Side-chain changes in a nanobody designed against a Planctomycetota RNA-binding protein

The starting design is a 122-residue nanobody (VHH) that sits against a largely helical surface of an RNA-binding protein from unclassified Planctomycetota. The structures here are computed, so every effect on binding is a prediction rather than a measurement.

Target, possibly one domain of the full protein: MVADGMPRSISTLRDAVASFMEISGLSRQSLQDQVSRVWCELVGEDTAKNTRVSRTIRRGVLRVEVNSPTLLAELDGFRKADILHGLQERIKRKHIEGIRFKLGTGF

Starting nanobody: QVQLQESGGGLVQAGGSLRLSCAKSGRTFGVTTTGWFRQAPGKEREFVAAISWKDGSTNYADSVKGRFTILRDKGMNTAYLQMNSLEPEDTAVYYCAALEYIPRTSRITPFWGQGTQVTVSS

Numbering runs sequentially along each chain, with no antibody scheme. The binder's Thr33, Phe37, Phe47, Ala50, Ala97 and Leu99 gather around target Phe78, while Thr32 and Thr33 in CDR1 hydrogen-bond to target Asp82. Binder Glu44 hydrogen-bonds to target Thr70, and binder Asn59 to the backbone of target Gly77. Farther along CDR3, Ile108 rests against target Leu42, Asp82 and Ile83.

Each trial makes substitutions in the current lead, meaning the best binder so far.

1. Let's talk about S106T, which replaces a CDR3 serine lying against target Arg90. It is predicted to help binding, and the variant becomes the current lead. Thr106 makes a backbone-to-backbone hydrogen bond with target Leu42. Since that bond does not use the side chain, the branched threonine probably acts by shifting how the loop sits.

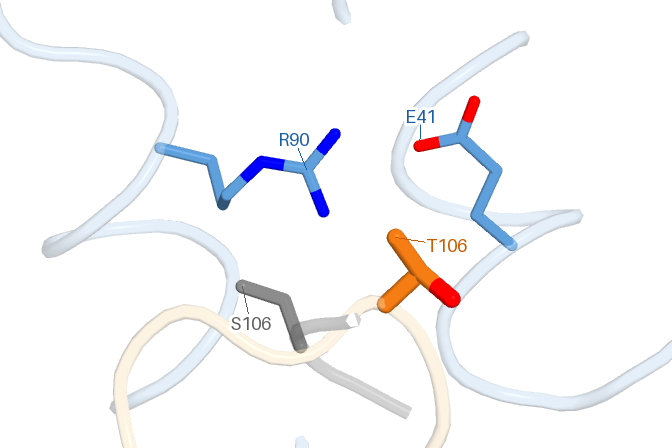
S106T near target Glu41 and Arg90, with the old binder overlaid on the new pose, the old side chain gray, the new one orange and target residues blue. In every panel, a dashed line is a polar contact in that particular model; the discussion ignores those that don't recur across predictions.

2. This trial combines A97L, T106H, R107I and I108L in CDR3. Ala97 touches target Phe78, Thr106 bonds to the backbone of target Leu42, and Arg107 grazes target Glu41, Leu42 and Gly44. Ile108 also bonds to that backbone and keeps its starting contacts. Once these substitutions are introduced, the nanobody is predicted to bind far more weakly, so the current lead stays. No reliable pose emerges. Leucine at 97 may crowd target Phe78, but the effects cannot be separated.

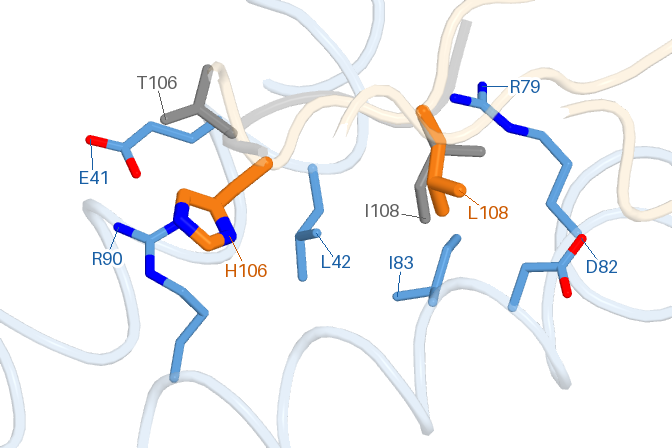
I108L and T106H, with target Glu41, Leu42, Arg79, Asp82, Ile83 and Arg90.

3. F29S, S52H and P110Q change one residue in each CDR, none in consistent contact with the target. What they produce is tighter predicted binding, and all three carry forward. His52 brushes target Ala81, Gln110 brushes target Glu74 and Arg79, and Ser29 finds no regular partner. The hydrogen bonds from binder Thr33 to target Asp82 and binder Ile108 to target Leu42 disappear. These contacts do not explain the gain.

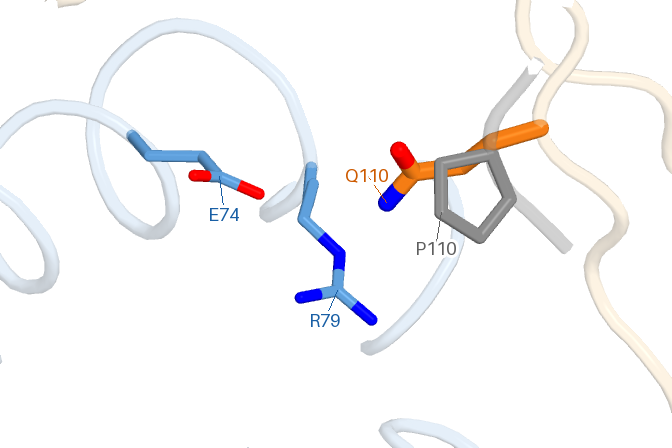
P110Q beside target Glu74 and Arg79.

4. Let's talk about G30S, V31I, Y101F and Q110L. Gly30 and Val31 in CDR1 have no lasting target contact. In CDR3, Tyr101 lies on target His85 and Gly86, and Gln110 skims target Glu74 and Arg79. The set leaves predicted binding about the same and is not kept. Phe101 holds the tyrosine's contacts and adds target Asp82, Leu110 reaches target Phe78, and binder Thr106 gains contacts with target Glu89 and Arg90. Extra contacts evidently need not add up to a better design.

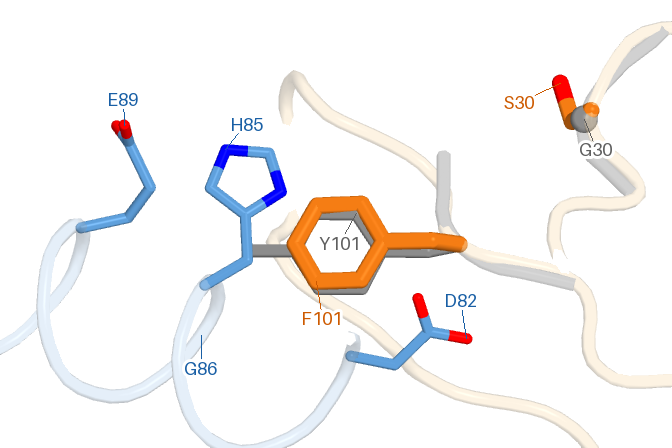
Y101F and G30S, with target Asp82, His85, Gly86 and Glu89.

5. Next come T32R, G35D, Y101T and T106V. In CDR1, Thr32 hydrogen-bonds to target Asp82 and Gly35 just reaches target Phe78. In CDR3, Tyr101 covers target His85 and Gly86, and Thr106 now leans on target Arg90. Once these are introduced, the design becomes a much weaker binder in the prediction and is dropped. It docks differently: Arg32 forms a salt bridge with target Glu74, which Thr101 also touches, Asp35 bonds to target Ser68 and Thr70, and Val106 meets target Asp82 and Ile83. Placing a charge beside the target's Phe78 ring may help drive it from the original arrangement.

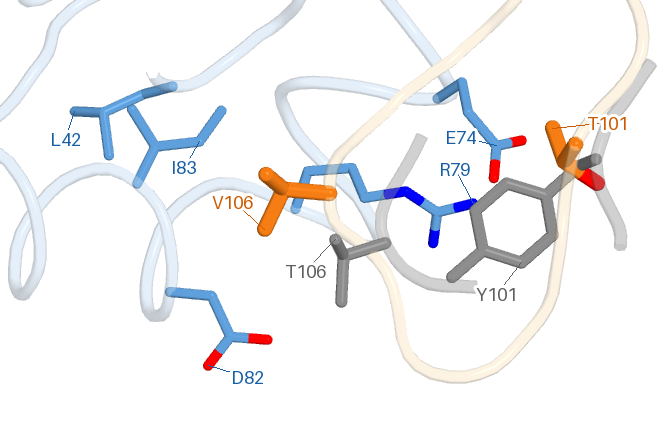
T106V and Y101T with target Leu42, Glu74, Arg79, Asp82 and Ile83, the old binder overlaid on the new pose.

6. T33L alone replaces a CDR1 threonine that sits against target Phe78. What it produces is far weaker predicted binding, and threonine stays. The variant has no dependable bound model. The current lead already lacks this threonine's hydrogen bond to target Asp82, so the likelier problem is that leucine is too large or poorly shaped for the space.

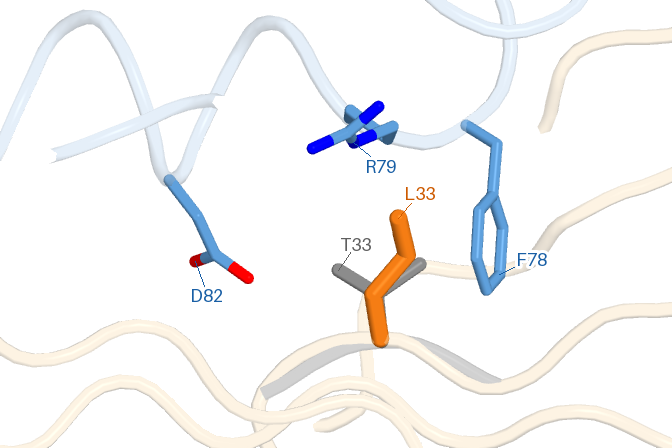
T33L overlaid on the earlier pose, with target Phe78, Arg79 and Asp82.

7. Let's talk about A98G, L99I, Y101F and T106A, all in CDR3. Ala98 grazes target Phe78, Leu99 spans target Phe78, Arg79 and Asp82, Tyr101 meets target His85 and Gly86, and Thr106 touches target Arg90. The combination is expected to help binding and becomes the current lead. Each new residue keeps its predecessor's partners, and Ala106 adds a backbone hydrogen bond to target Arg90. Binder Thr33 regains its bond to target Asp82, although binder Arg107 ends up near the similarly positive target Arg90. These modest changes may let the loop settle better, but none can be credited individually.

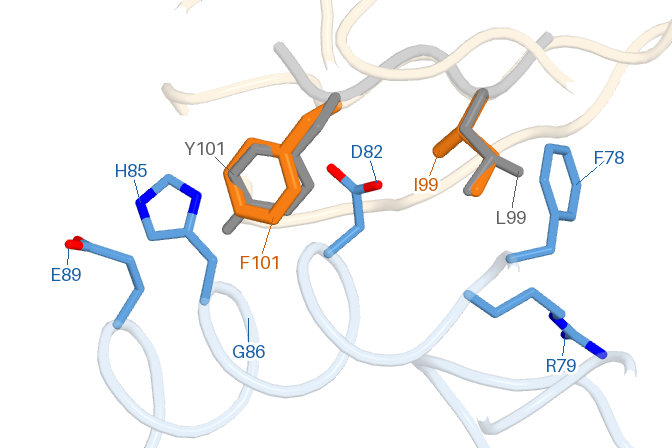
Y101F and L99I, with target Phe78, Arg79, Asp82, His85, Gly86 and Glu89.

8. I99P, A106S and I108L also fall in CDR3. Ile99 contacts target Phe78, Arg79 and Asp82, Ala106 engages target Arg90, and Ile108 lies against target Leu42, Asp82 and Ile83. Once they are introduced, modelled binding becomes far weaker, and the current lead stands. Pro99 loses target Arg79, Leu108 loses target Leu42, and binder Glu44 leaves target Thr70. Ser106 hydrogen-bonds to target Arg90 and binder Gln110 gains target Phe78, but the lost packing probably matters more.

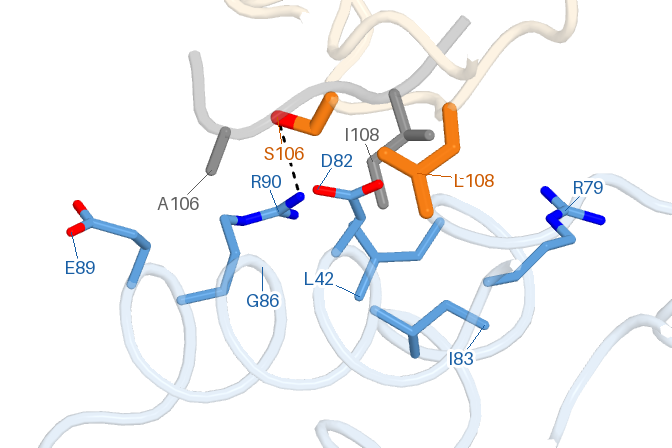
I108L and A106S, with target residues including Leu42, Asp82, Ile83 and Arg90.

9. Here the substitutions are T33I, T34N, F101Y and R107G. Thr33 touches target Phe78 and bonds to target Asp82, Thr34 skims target Phe78, Phe101 covers target His85 and Gly86, and Arg107 sits near target Arg90. What the set produces is much weaker computed binding, so it is discarded. Its placement on the target is uncertain. Isoleucine at 33 is a plausible cause, since it adds bulk and removes the hydroxyl, as leucine did. Any relief of charge repulsion at 107 is not enough to compensate.

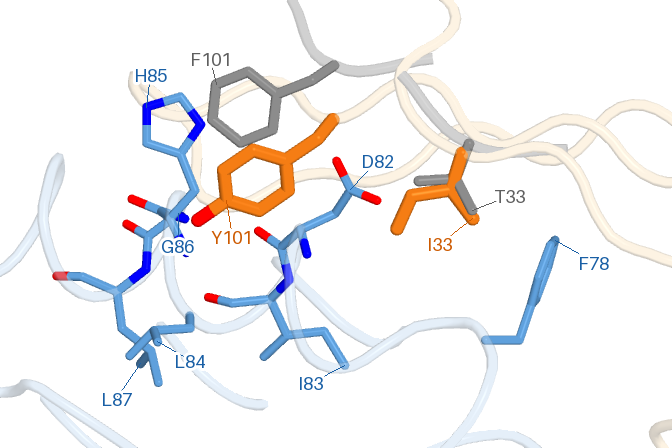
F101Y and T33I overlaid on the earlier pose, with target residues including Phe78, Asp82, His85 and Gly86.

10. Let's talk about I99Y, at the CDR3 isoleucine spanning target Phe78, Arg79 and Asp82. It is predicted to hurt binding badly, so isoleucine stays. Tyr99 still touches target Phe78 and Arg79 and even hydrogen-bonds to the arginine, but it loses target Asp82. Binder Ala106 also loses its backbone bond to target Arg90, suggesting that the large ring displaces more of the loop.

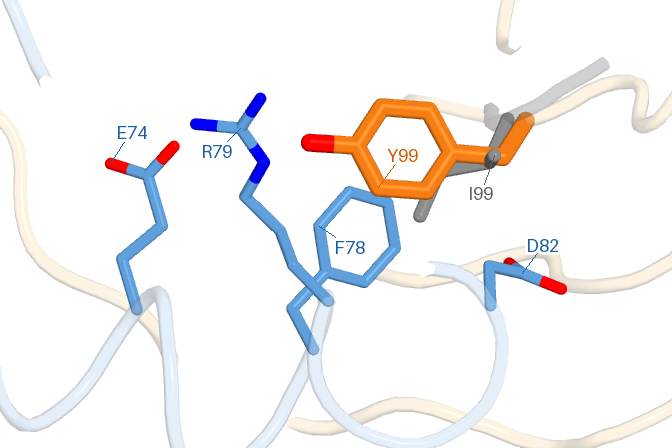
I99Y among target Glu74, Phe78, Arg79 and Asp82.

11. A97Y changes the alanine at the base of CDR3, which contacts target Phe78. Once it is introduced, the nanobody is expected to be a far weaker binder, and alanine is retained. No convincing complex is found. The target's ring probably needs the room that a methyl group leaves and a tyrosine would fill, which also fits the set containing A97L in trial 2.

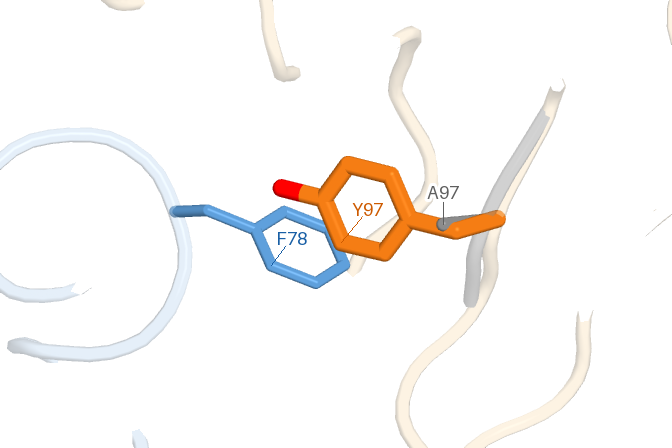
A97Y overlaid on the earlier pose beside target Phe78.

12. G35L, G98K and F101I replace two glycines lightly touching target Phe78 and the ring resting on target His85 and Gly86. What they produce is much weaker predicted binding, and none is kept. There is no trustworthy pose to inspect. Long side chains at the glycine sites could crowd the pocket or strain the backbone, though losing the ring at 101 may also contribute.

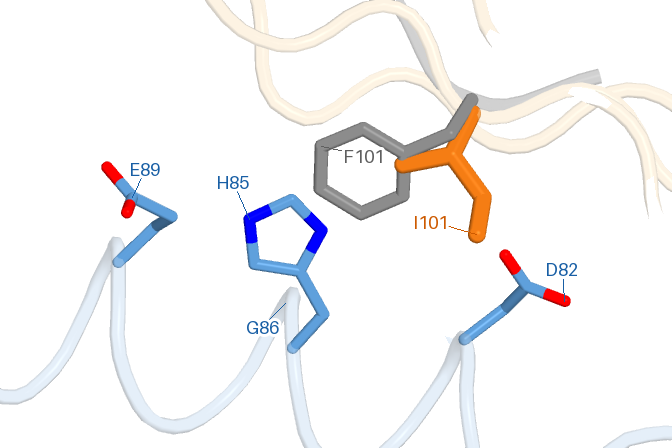
F101I overlaid on the earlier pose, with target Asp82, His85, Gly86 and Glu89.

13. Let's talk about G35T, I99L and Q110R. Gly35 borders target Phe78, Ile99 lies across target Phe78, Arg79 and Asp82, and Gln110 grazes target Glu74, Phe78 and Arg79. Together they severely hurt computed binding, leaving the current lead in place. The pose is unresolved. Earlier leads accommodate Leu99, so suspicion falls on added bulk at 35 or a new positive charge near target Arg79.

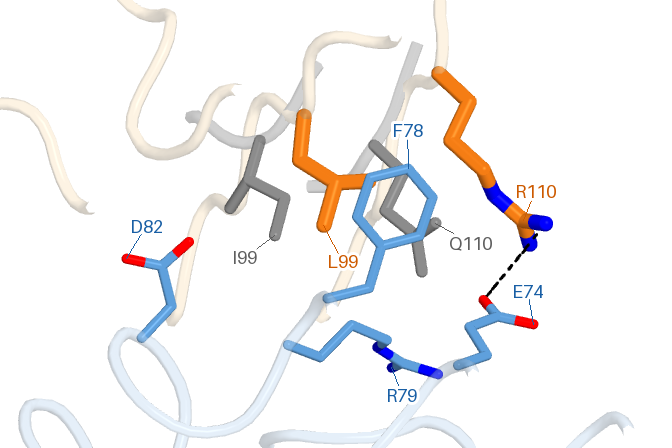
I99L and Q110R, with target Glu74, Phe78, Arg79 and Asp82.

14. T34K and G35D in CDR1 come with A50E and N59R in CDR2. Thr34 and Gly35 skim target Phe78, Ala50 sits against it, and Asn59 bonds to the backbone of target Gly77. Once these are introduced, the design becomes a far weaker predicted binder and is set aside. It cannot be placed reliably. All four new residues are charged, and burying charge around an aromatic ring is likely to be costly.

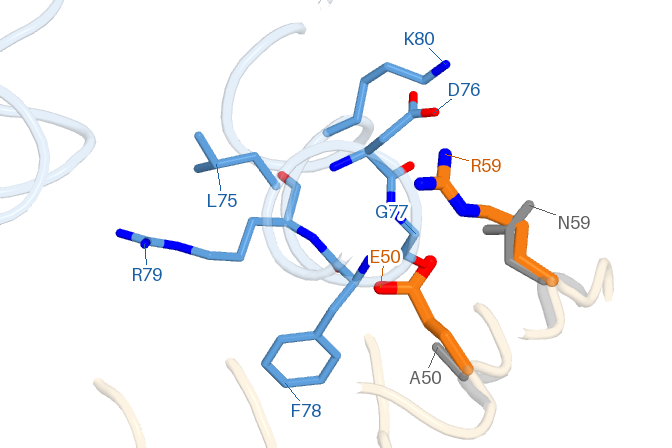
N59R and A50E overlaid on the earlier pose, with target Leu75 through Lys80.

15. I99V, F101Y and A106T alter CDR3, where Ile99 meets target Phe78, Arg79 and Asp82, Phe101 meets target His85 and Gly86, and Ala106 bonds to target Arg90. What they produce is far weaker modelled binding, so the current lead is unchanged. Tyr101 adds a hydrogen bond to target Glu89 and Thr106 bonds to target Arg90, but Val99 no longer reaches target Arg79. Tyr101 and Thr106 both occur in earlier leads, making the shorter valine a suspect, although those reversions may share the cost.

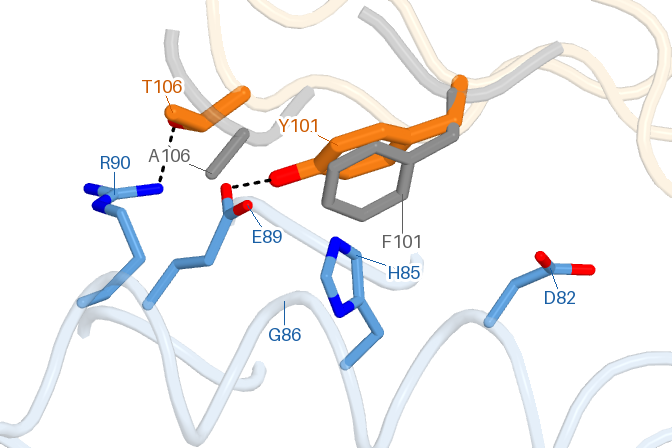
F101Y and A106T, with target Asp82, His85, Gly86, Glu89 and Arg90.

16. Let's talk about A97D, F101P and I108F in CDR3. Ala97 touches target Phe78, Phe101 covers target His85 and Gly86, and Ile108 fits against target Leu42, Asp82 and Ile83. The set is predicted to hurt binding greatly and is not adopted. With no credible pose, possible causes include charge beside the target's ring, a proline restricting the loop and excess bulk at 108.

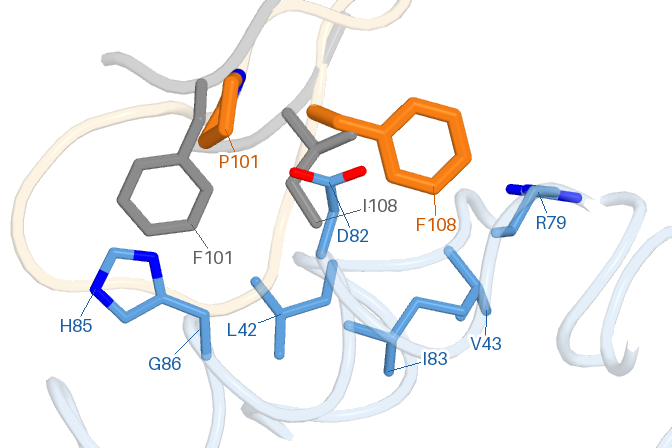
I108F and F101P overlaid on the earlier pose, with target residues including Leu42, Asp82, Ile83, His85 and Gly86.

The best design overall comes from trial 7 and carries F29S, S52H, A98G, L99I, Y101F, S106A and P110Q relative to the start. It is predicted to bind far better than the starting nanobody, and its interface is modelled with confidence.

Final nanobody: QVQLQESGGGLVQAGGSLRLSCAKSGRTSGVTTTGWFRQAPGKEREFVAAIHWKDGSTNYADSVKGRFTILRDKGMNTAYLQMNSLEPEDTAVYYCAGIEFIPRTARITQFWGQGTQVTVSS

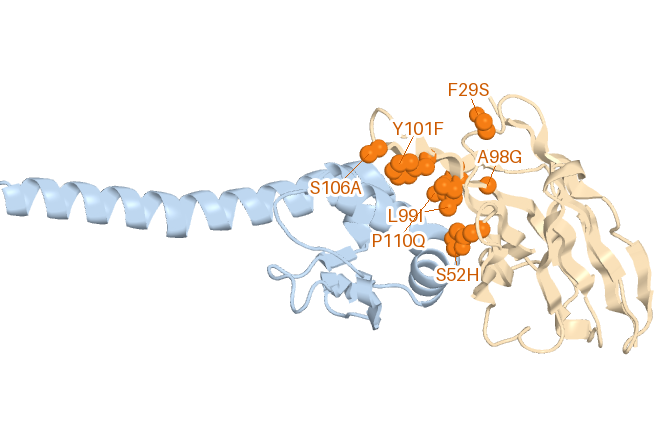
The final complex, with the target pale blue, the binder pale orange and side chains that differ from the start as orange spheres.

The predictions favor a binder with a close-fitting, uncharged pocket for target Phe78. Binder Phe37 and Phe47 supply aromatic walls, while small residues at 33, 35, 50 and 97 appear to leave room for the ring. Single substitutions support this at 33 and 97; the evidence at 35 and 50 comes only from combinations. Around the rim, the favored design keeps short polar side chains, with binder Thr32 and Thr33 bonding to target Asp82 and binder Asn59 to the backbone of target Gly77.

In CDR3, the predictions favor a medium aliphatic residue at 99, isoleucine in the best design, that reaches target Phe78, Arg79 and Asp82 together. Every lead also has an aromatic ring at 101 and isoleucine at 108; in the best design, these cover target His85 and Gly86 and the patch around target Leu42 and Ile83, respectively. A small residue suffices at 106, where the hydrogen bond to target Arg90 involves backbone. Avoid bulk or charge in the pocket, and avoid trading the loop's fit for extra hydrogen bonds, which repeatedly fail to rescue predicted binding.